The site posed a two-sided chemical problem: a greasy helical surface, rich in leucine, methionine, phenylalanine and valine, lay beside glutamates and aspartates that are costly to bury without polar partners. The target was a MafI family immunity protein from Candidatus Saccharibacteria, and the starting binder was an 87-residue minibinder that faced it with two helices. All structures and binding effects described here came from calculation rather than experiment.

Target sequence: MSLTKAIQDYIDKSPYLTNIDVELATMFNDVGEWAVALEHICTILAANGCVLSSQEMAELESLIDKTKKIEYEDFDDAFLNAVKEVSNIHSSRTSV

Starting binder sequence: VIERLEAEDYIIELVRNPDGTYSLIFYIPDDRRGRRAGDAREAAEVPIPEELADAIEALMRRAKQTERSARSIVRALAKVVIALARR

Structure prediction before any mutation:
Amino acid sequence: MSLTKAIQDYIDKSPYLTNIDVELATMFNDVGEWAVALEHICTILAANGCVLSSQEMAELESLIDKTKKIEYEDFDDAFLNAVKEVSNIHSSRTSV
Amino acid sequence: VIERLEAEDYIIELVRNPDGTYSLIFYIPDDRRGRRAGDAREAAEVPIPEELADAIEALMRRAKQTERSARSIVRALAKVVIALARR
Repeated sequence: MSLTKAIQDYIDKSPYLTNIDVELATMFNDVGEWAVALEHICTILAANGCVLSSQEMAELESLIDKTKKIEYEDFDDAFLNAVKEVSNIHSSRTSV
Repeated sequence: VIERLEAEDYIIELVRNPDGTYSLIFYIPDDRRGRRAGDAREAAEVPIPEELADAIEALMRRAKQTERSARSIVRALAKVVIALARR
């Protein structure tokens, strides 16, 4: 499965994204800007305080890792911060 | 012009047209004064819905916070404008 298809499936399955969020992420993904699409997704998830399931979080992390390997580029600080926020929200949800 | 984002290779403007609609416009910057000959500033322009324009404006404003974000977002938006214009 191509990275584009994998990211699109994640976008389409997400219960957290509005139609506009989906459209914008899809537009970036369709032109091969996978890191930009993922950054957009993470920014939305963090801003809305979305609590991801363990599977949803693992899938997101997998997509980020795959994108890094293919593009050989580091994501910028804003993206890393958004990923940290999503991860922090998930961790607080999973604690008692 | 509602918002403008410029990075080393490209310029993207989000504009509100006189008829109230919105457009994204892609320009190729003149990296030196201009070689007038036929080049000018290449532009591709596509109309976009208001809801999408609002989202793009917010994204462009966030991208201005760092030089790396500006480069990435301008490149991505330029590709989107070109892809939409080809339809």

Trial 1 made the change Ser72Lys in the binder's second helix, where the serine only grazed the target's Val36. It was computed to be favorable, and the variant became the running best. The lysine formed a salt bridge with target Glu39, lay against Asp74 and hydrogen-bonded to that residue's backbone. Nearby, binder Arg68 gained a hydrogen bond to the backbone of target Glu73, and binder Arg75 a salt bridge with Asp74, while binder Leu52 traded target Met27 for Glu23. A long, positive side chain probably reached acidic groups that serine could not.

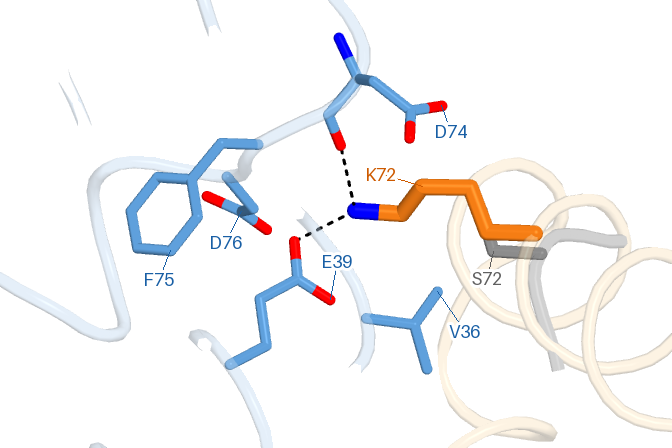
Ser72Lys near target Val36, Glu39, Asp74 and Asp76, with the old side chain gray, the new one orange and target residues blue, as in all close-ups. These views use one predicted model apiece and draw its polar contacts as dashes; the text follows the consensus of the predictions, so the two can differ.

Trial 2 combined Ile28Val, at a binder strand position with no lasting target contact, and Leu59Val, in the first helix, where leucine rested on the target's Phe28. The calculation favored the pair, and both were carried forward. Val59 only brushed target Leu24, Phe28 and His40, while binder Leu52 regained Met27. Smaller side chains may have let the binder settle differently, but the contacts gave no clear explanation.

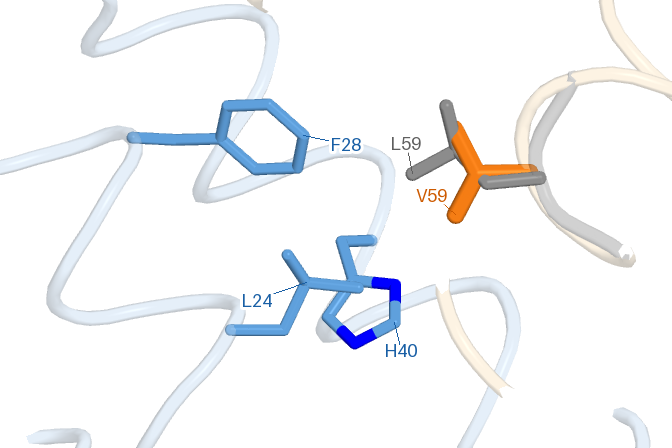
Leu59Val beside target Leu24, Phe28 and His40.

Trial 3 brought together Glu51Asp, Arg62Trp and Ala83Ile. The original residues had, respectively, leaned on the target's Ile20, leaned on its Thr43 and skimmed its Val31. This set was computed to be unfavorable and was dropped. Asp51 still met Ile20, Ile83 packed against Val31, and Trp62 lay on target Phe79 instead of Thr43. Removing a positive charge near an acidic target may have outweighed the added nonpolar contact, although no single change could be blamed.

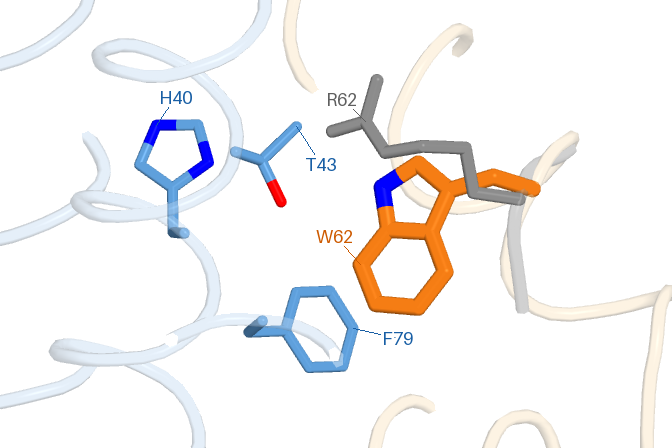
Arg62Trp with target His40, Thr43 and Phe79.

Trial 4 tested Ala83Asp alone, replacing the second-helix alanine at the fringe of target Val31. The calculation was essentially indifferent, so the running best stood. Aspartate made fuller contact with Val31, but a carboxylate offers little to a nonpolar partner, and this peripheral position probably left it open to water.

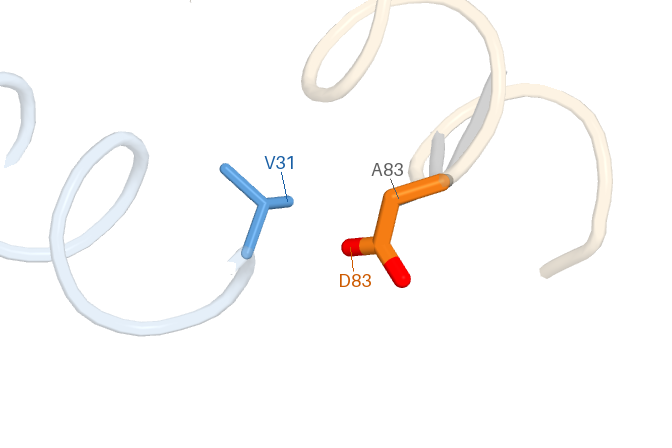
Ala83Asp next to target Val31.

Trial 5 introduced Ala55Leu, Arg68Glu and Arg75Lys. Ala55 had lightly touched the target's Ile20 and Leu24, Arg68 had hydrogen-bonded to its backbone at Glu73 and Asp74, and Arg75 had formed salt bridges with its Glu33 and Asp74. The combination was disfavored by the calculation and set aside. Leu55 packed against Ile20 and Leu24, binder Lys72 gained a salt bridge with target Asp76, and binder Lys79 a hydrogen bond to the backbone of target Val31. However, Glu68 lost the backbone bonds and sat against Asp76, while Lys75 held only Glu33. Placing an acid against an acidic loop, and giving up arginine's broad hydrogen-bonding reach, were plausible costs.

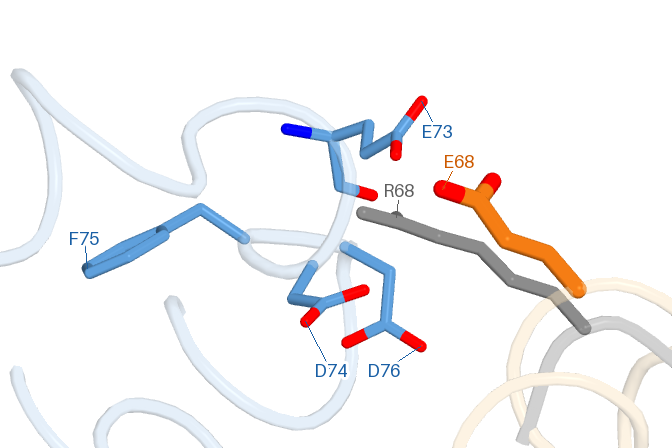
Arg68Glu by target Glu73, Asp74, Phe75 and Asp76.

Trial 6 altered the second helix with Arg75His, Leu77Met and Lys79Val. Arg75 had paired with target Glu33 and Asp74, Leu77 had rested on target Phe28, and Lys79 had lain along target Val31 while also pairing with Glu33. The result was computed to be unfavorable, and none was kept. Met77 retained Phe28 and Val79 retained Val31, but His75 offered Glu33 just a hydrogen bond, and the salt bridges from positions 75 and 79 vanished. Binder Leu52 also slid from target Leu24 and Met27 to Ile20, and binder Glu51 approached the like-charged Glu23. Lost charge pairing seemed the likeliest cause.

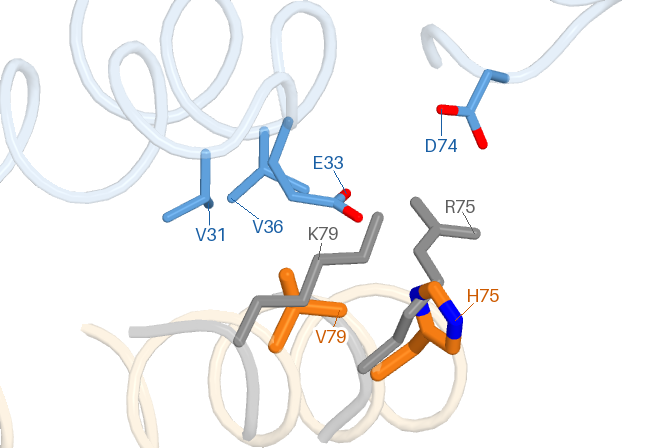
Lys79Val and Arg75His with target Val31, Glu33, Val36 and Asp74.

Trial 7 comprised Ala43Val and Pro49Ser, at binder strand and loop positions without stable target contacts, and Val80Ile, where valine sat against the target's Met27, Phe28 and Val31. Favored by the calculation, the variant became the running best. Ile80 kept the same partners, binder Leu52 added target Ile20, and binder Leu84 reached Met27. The extra carbon may have filled the nonpolar patch more snugly, though the other two changes could have contributed through the fold.

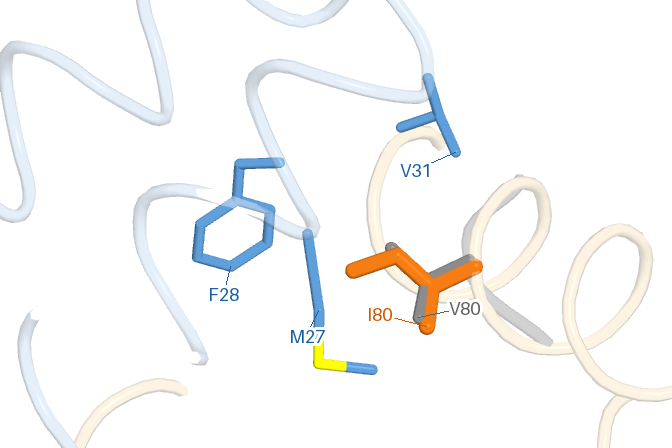
Val80Ile against target Met27, Phe28 and Val31.

Trial 8 paired Arg62Tyr with Leu77Val, replacing residues that touched target Thr43 and Phe28, respectively. The calculation disfavored the pair, which was discarded. Tyr62 turned to target Phe79, as tryptophan had, and the shorter Val77 scarcely reached Phe28. Thinner packing on that ring, loss of the arginine, or both could have been responsible.

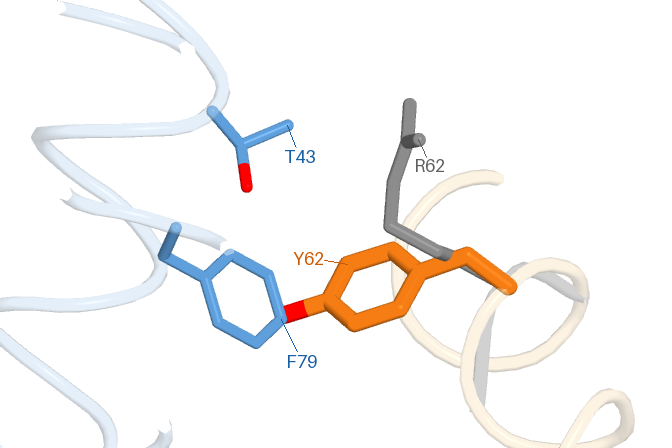
Arg62Tyr near target Thr43 and Phe79.

Trial 9 made Glu6Ala, Ala7Gly and Phe26His in the binder's strands, where none of the old residues made sustained contact with the target. These changes were computed to be unfavorable and were not retained. The new residues also stayed clear of the target, and binder Arg75 lost its packing against target Glu33. The contacts explained little, but glycine in a strand and a polar replacement for phenylalanine might have loosened the fold.

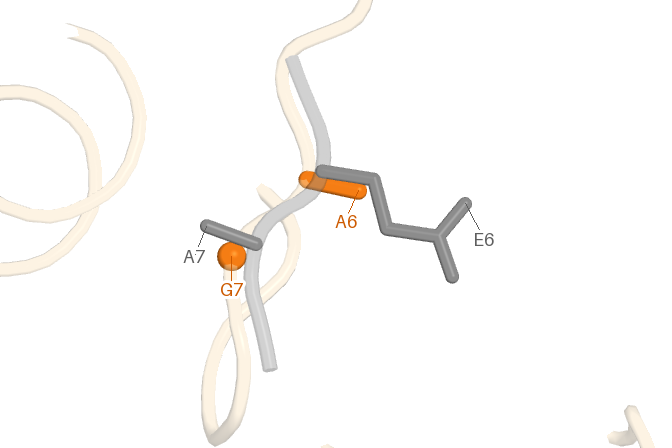
Glu6Ala and Ala7Gly, with no target residue close enough to be drawn.

Trial 10 changed a binder loop residue that lay off the interface, through Gly38Ala. It was computed to be about neutral, and the glycine stayed. Alanine likewise found no target partner, and the loop apparently accommodated a methyl group.

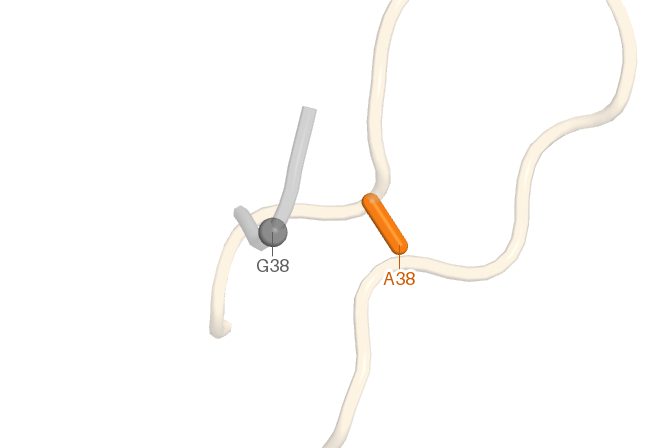
Gly38Ala, with no target residue within drawing range.

Trial 11 examined Lys72Tyr, replacing the lysine that paired with target Glu39 and engaged the backbone of Asp74. The change was disfavored by the calculation, so lysine remained. Tyrosine still lay against Asp74 and hydrogen-bonded to it, but the Glu39 salt bridge was gone. Together with the earlier serine, this suggested that the position needed positive charge as well as reach, and that a hydroxyl was a poor substitute.

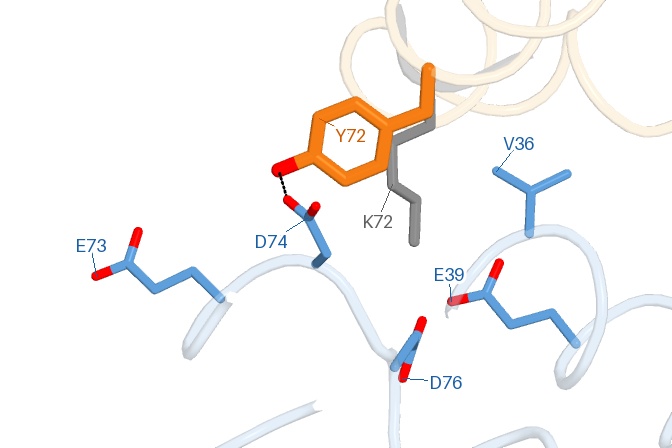
Lys72Tyr among target Val36, Glu39, Glu73, Asp74 and Asp76.

Trial 12 applied Glu51Gln, Leu52Gln and Ala76Ile. Glu51 had touched the target's Ile20, Leu52 had covered its Ile20, Leu24 and Met27, and Ala76 had nestled among its Phe28, Glu33 and Val36. The set was computed to be strongly unfavorable and was abandoned. No reliable bound arrangement emerged, so new contacts could not be assigned. A polar amide on the greasy patch, or a branched side chain in a space fitted to alanine, could each have disrupted the fit.

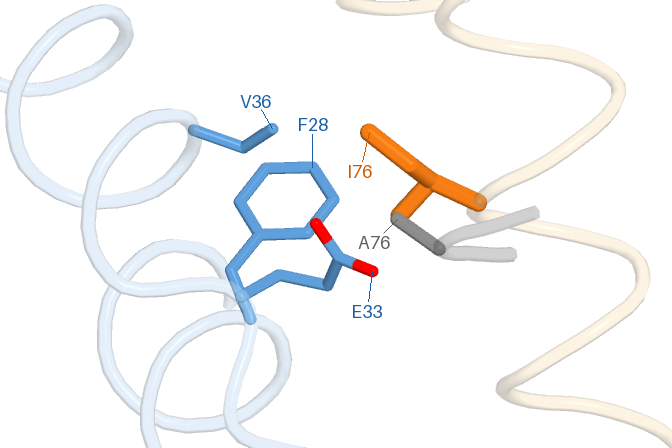
Ala76Ile with target Phe28, Glu33 and Val36.

Trial 13 joined Glu51Lys and Ile56Val, at residues resting on target Ile20 and Leu24, respectively, with Lys72Tyr, at the partner of target Glu39 and Asp74. The calculation disfavored this variant heavily, and the running best was unchanged. The binder could not be placed on the target with confidence. Since the tyrosine alone had been less damaging, the charge reversal at 51 or the shorter side chain at 56 probably added to the harm.

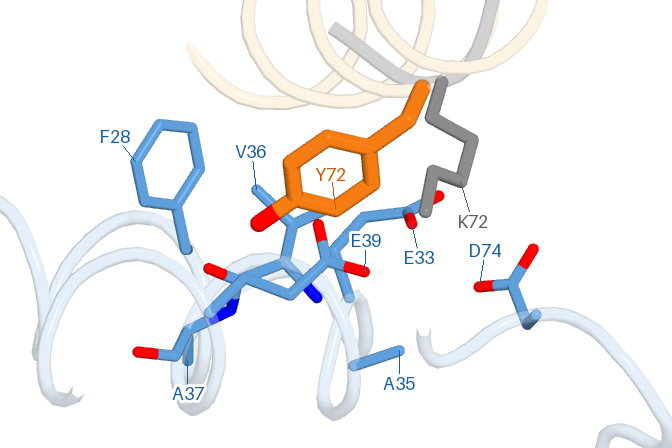
Lys72Tyr, with the variant laid onto the earlier design's pose, near target Glu33, Val36, Glu39 and Asp74.

Trial 14 restored two starting residues through Val28Ile and Val59Leu, and added Ile80Pro. Binder Val28 had no persistent target contact, Val59 grazed the target's Leu24, Phe28 and His40, and Ile80 pressed on its Met27, Phe28 and Val31. The outcome was computed to be strongly unfavorable, and all three were left behind. Leu59 returned to target Phe28, but Pro80 touched only Val31, and binder Leu52 and Leu84 both lost Met27. Proline lacks the backbone hydrogen that a helix needs and was the main suspect, although the reversions also undid an earlier gain.

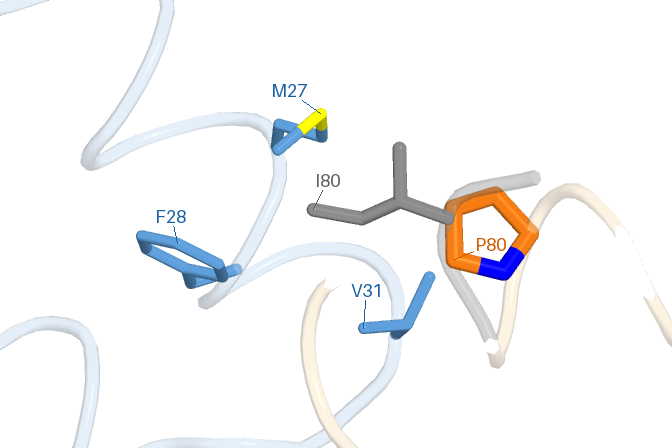
Ile80Pro facing target Met27, Phe28 and Val31.

Trial 15 combined Val1Ser and Tyr10Asn, at binder positions off the interface, with Ile73Leu, where the second-helix isoleucine just brushed target Val36. The changes were computed to be favorable and entered the running best. Leu73 packed against target Phe28, while binder Leu84 lost Met27. Leucine's more distant branch point may have suited both the helix and the approach to the ring, but its effect was not isolated.

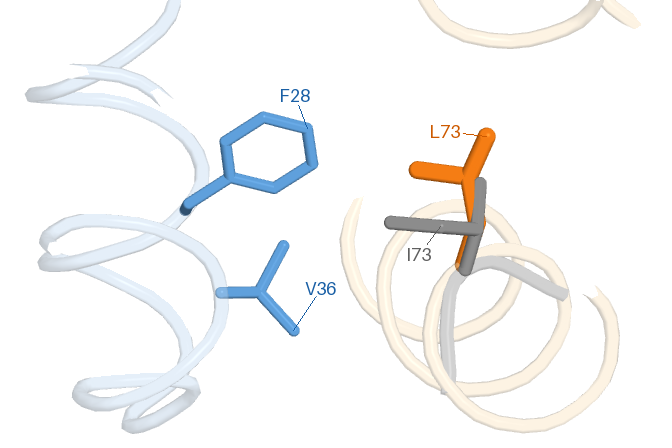
Ile73Leu with target Phe28 and Val36.

Trial 16 made Ile56Leu in the first helix, where isoleucine lay on target Leu24. The calculation showed no clear preference, and isoleucine was retained. Leu56 met the same partner, although binder Leu52 lost its own contact with Leu24. The two isomers apparently served about equally well.

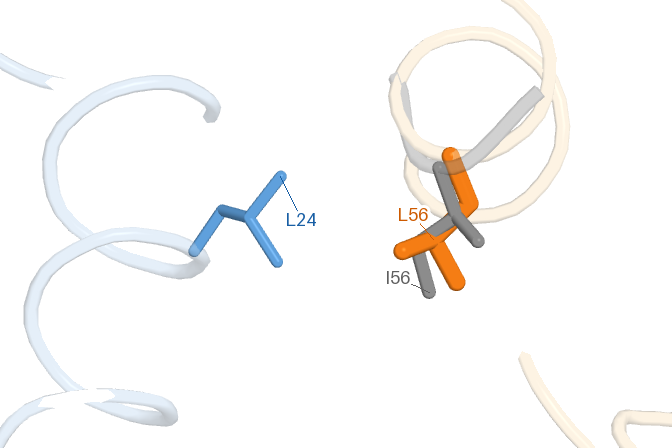
Ile56Leu against target Leu24.

The best design overall was that of trial 15, carrying Val1Ser, Tyr10Asn, Ile28Val, Ala43Val, Pro49Ser, Leu59Val, Ser72Lys, Ile73Leu and Val80Ile. It was strongly favored over the start by the calculation, and its interface was predicted with confidence.

Final binder sequence: SIERLEAEDNIIELVRNPDGTYSLIFYVPDDRRGRRAGDAREVAEVPISEELADAIEAVMRRAKQTERSARKLVRALAKIVIALARR

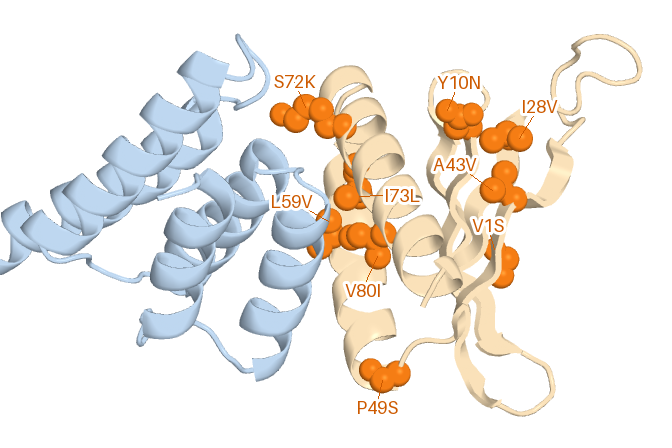
The final complex, with the target pale blue, the binder pale orange and side chains that differ from the start as orange spheres.

The predictions favored a binder that covered the target's nonpolar surface with aliphatic side chains and met its acids with long, positive ones. Binder Leu52 and Ile56 covered the patch formed by target Ile20, Leu24 and Met27, with leucine also tolerated at 56, while binder Leu73, Leu77, Ile80 and the small Ala76 surrounded target Phe28. The clearest single preference was for lysine at binder position 72, facing target Glu39 and Asp74. Binder Arg68, Arg75 and Lys79 extended the charge pairing to target Asp76, Asp74 and Glu33. The predictions argued against tyrosine at 72 and, on evidence from combined changes only, against an acid at 68, loss of charge at 75 and 79, aromatics in place of Arg62, a polar residue at 52, bulk at 76, shorter side chains at 56 and 77, and proline within the second helix.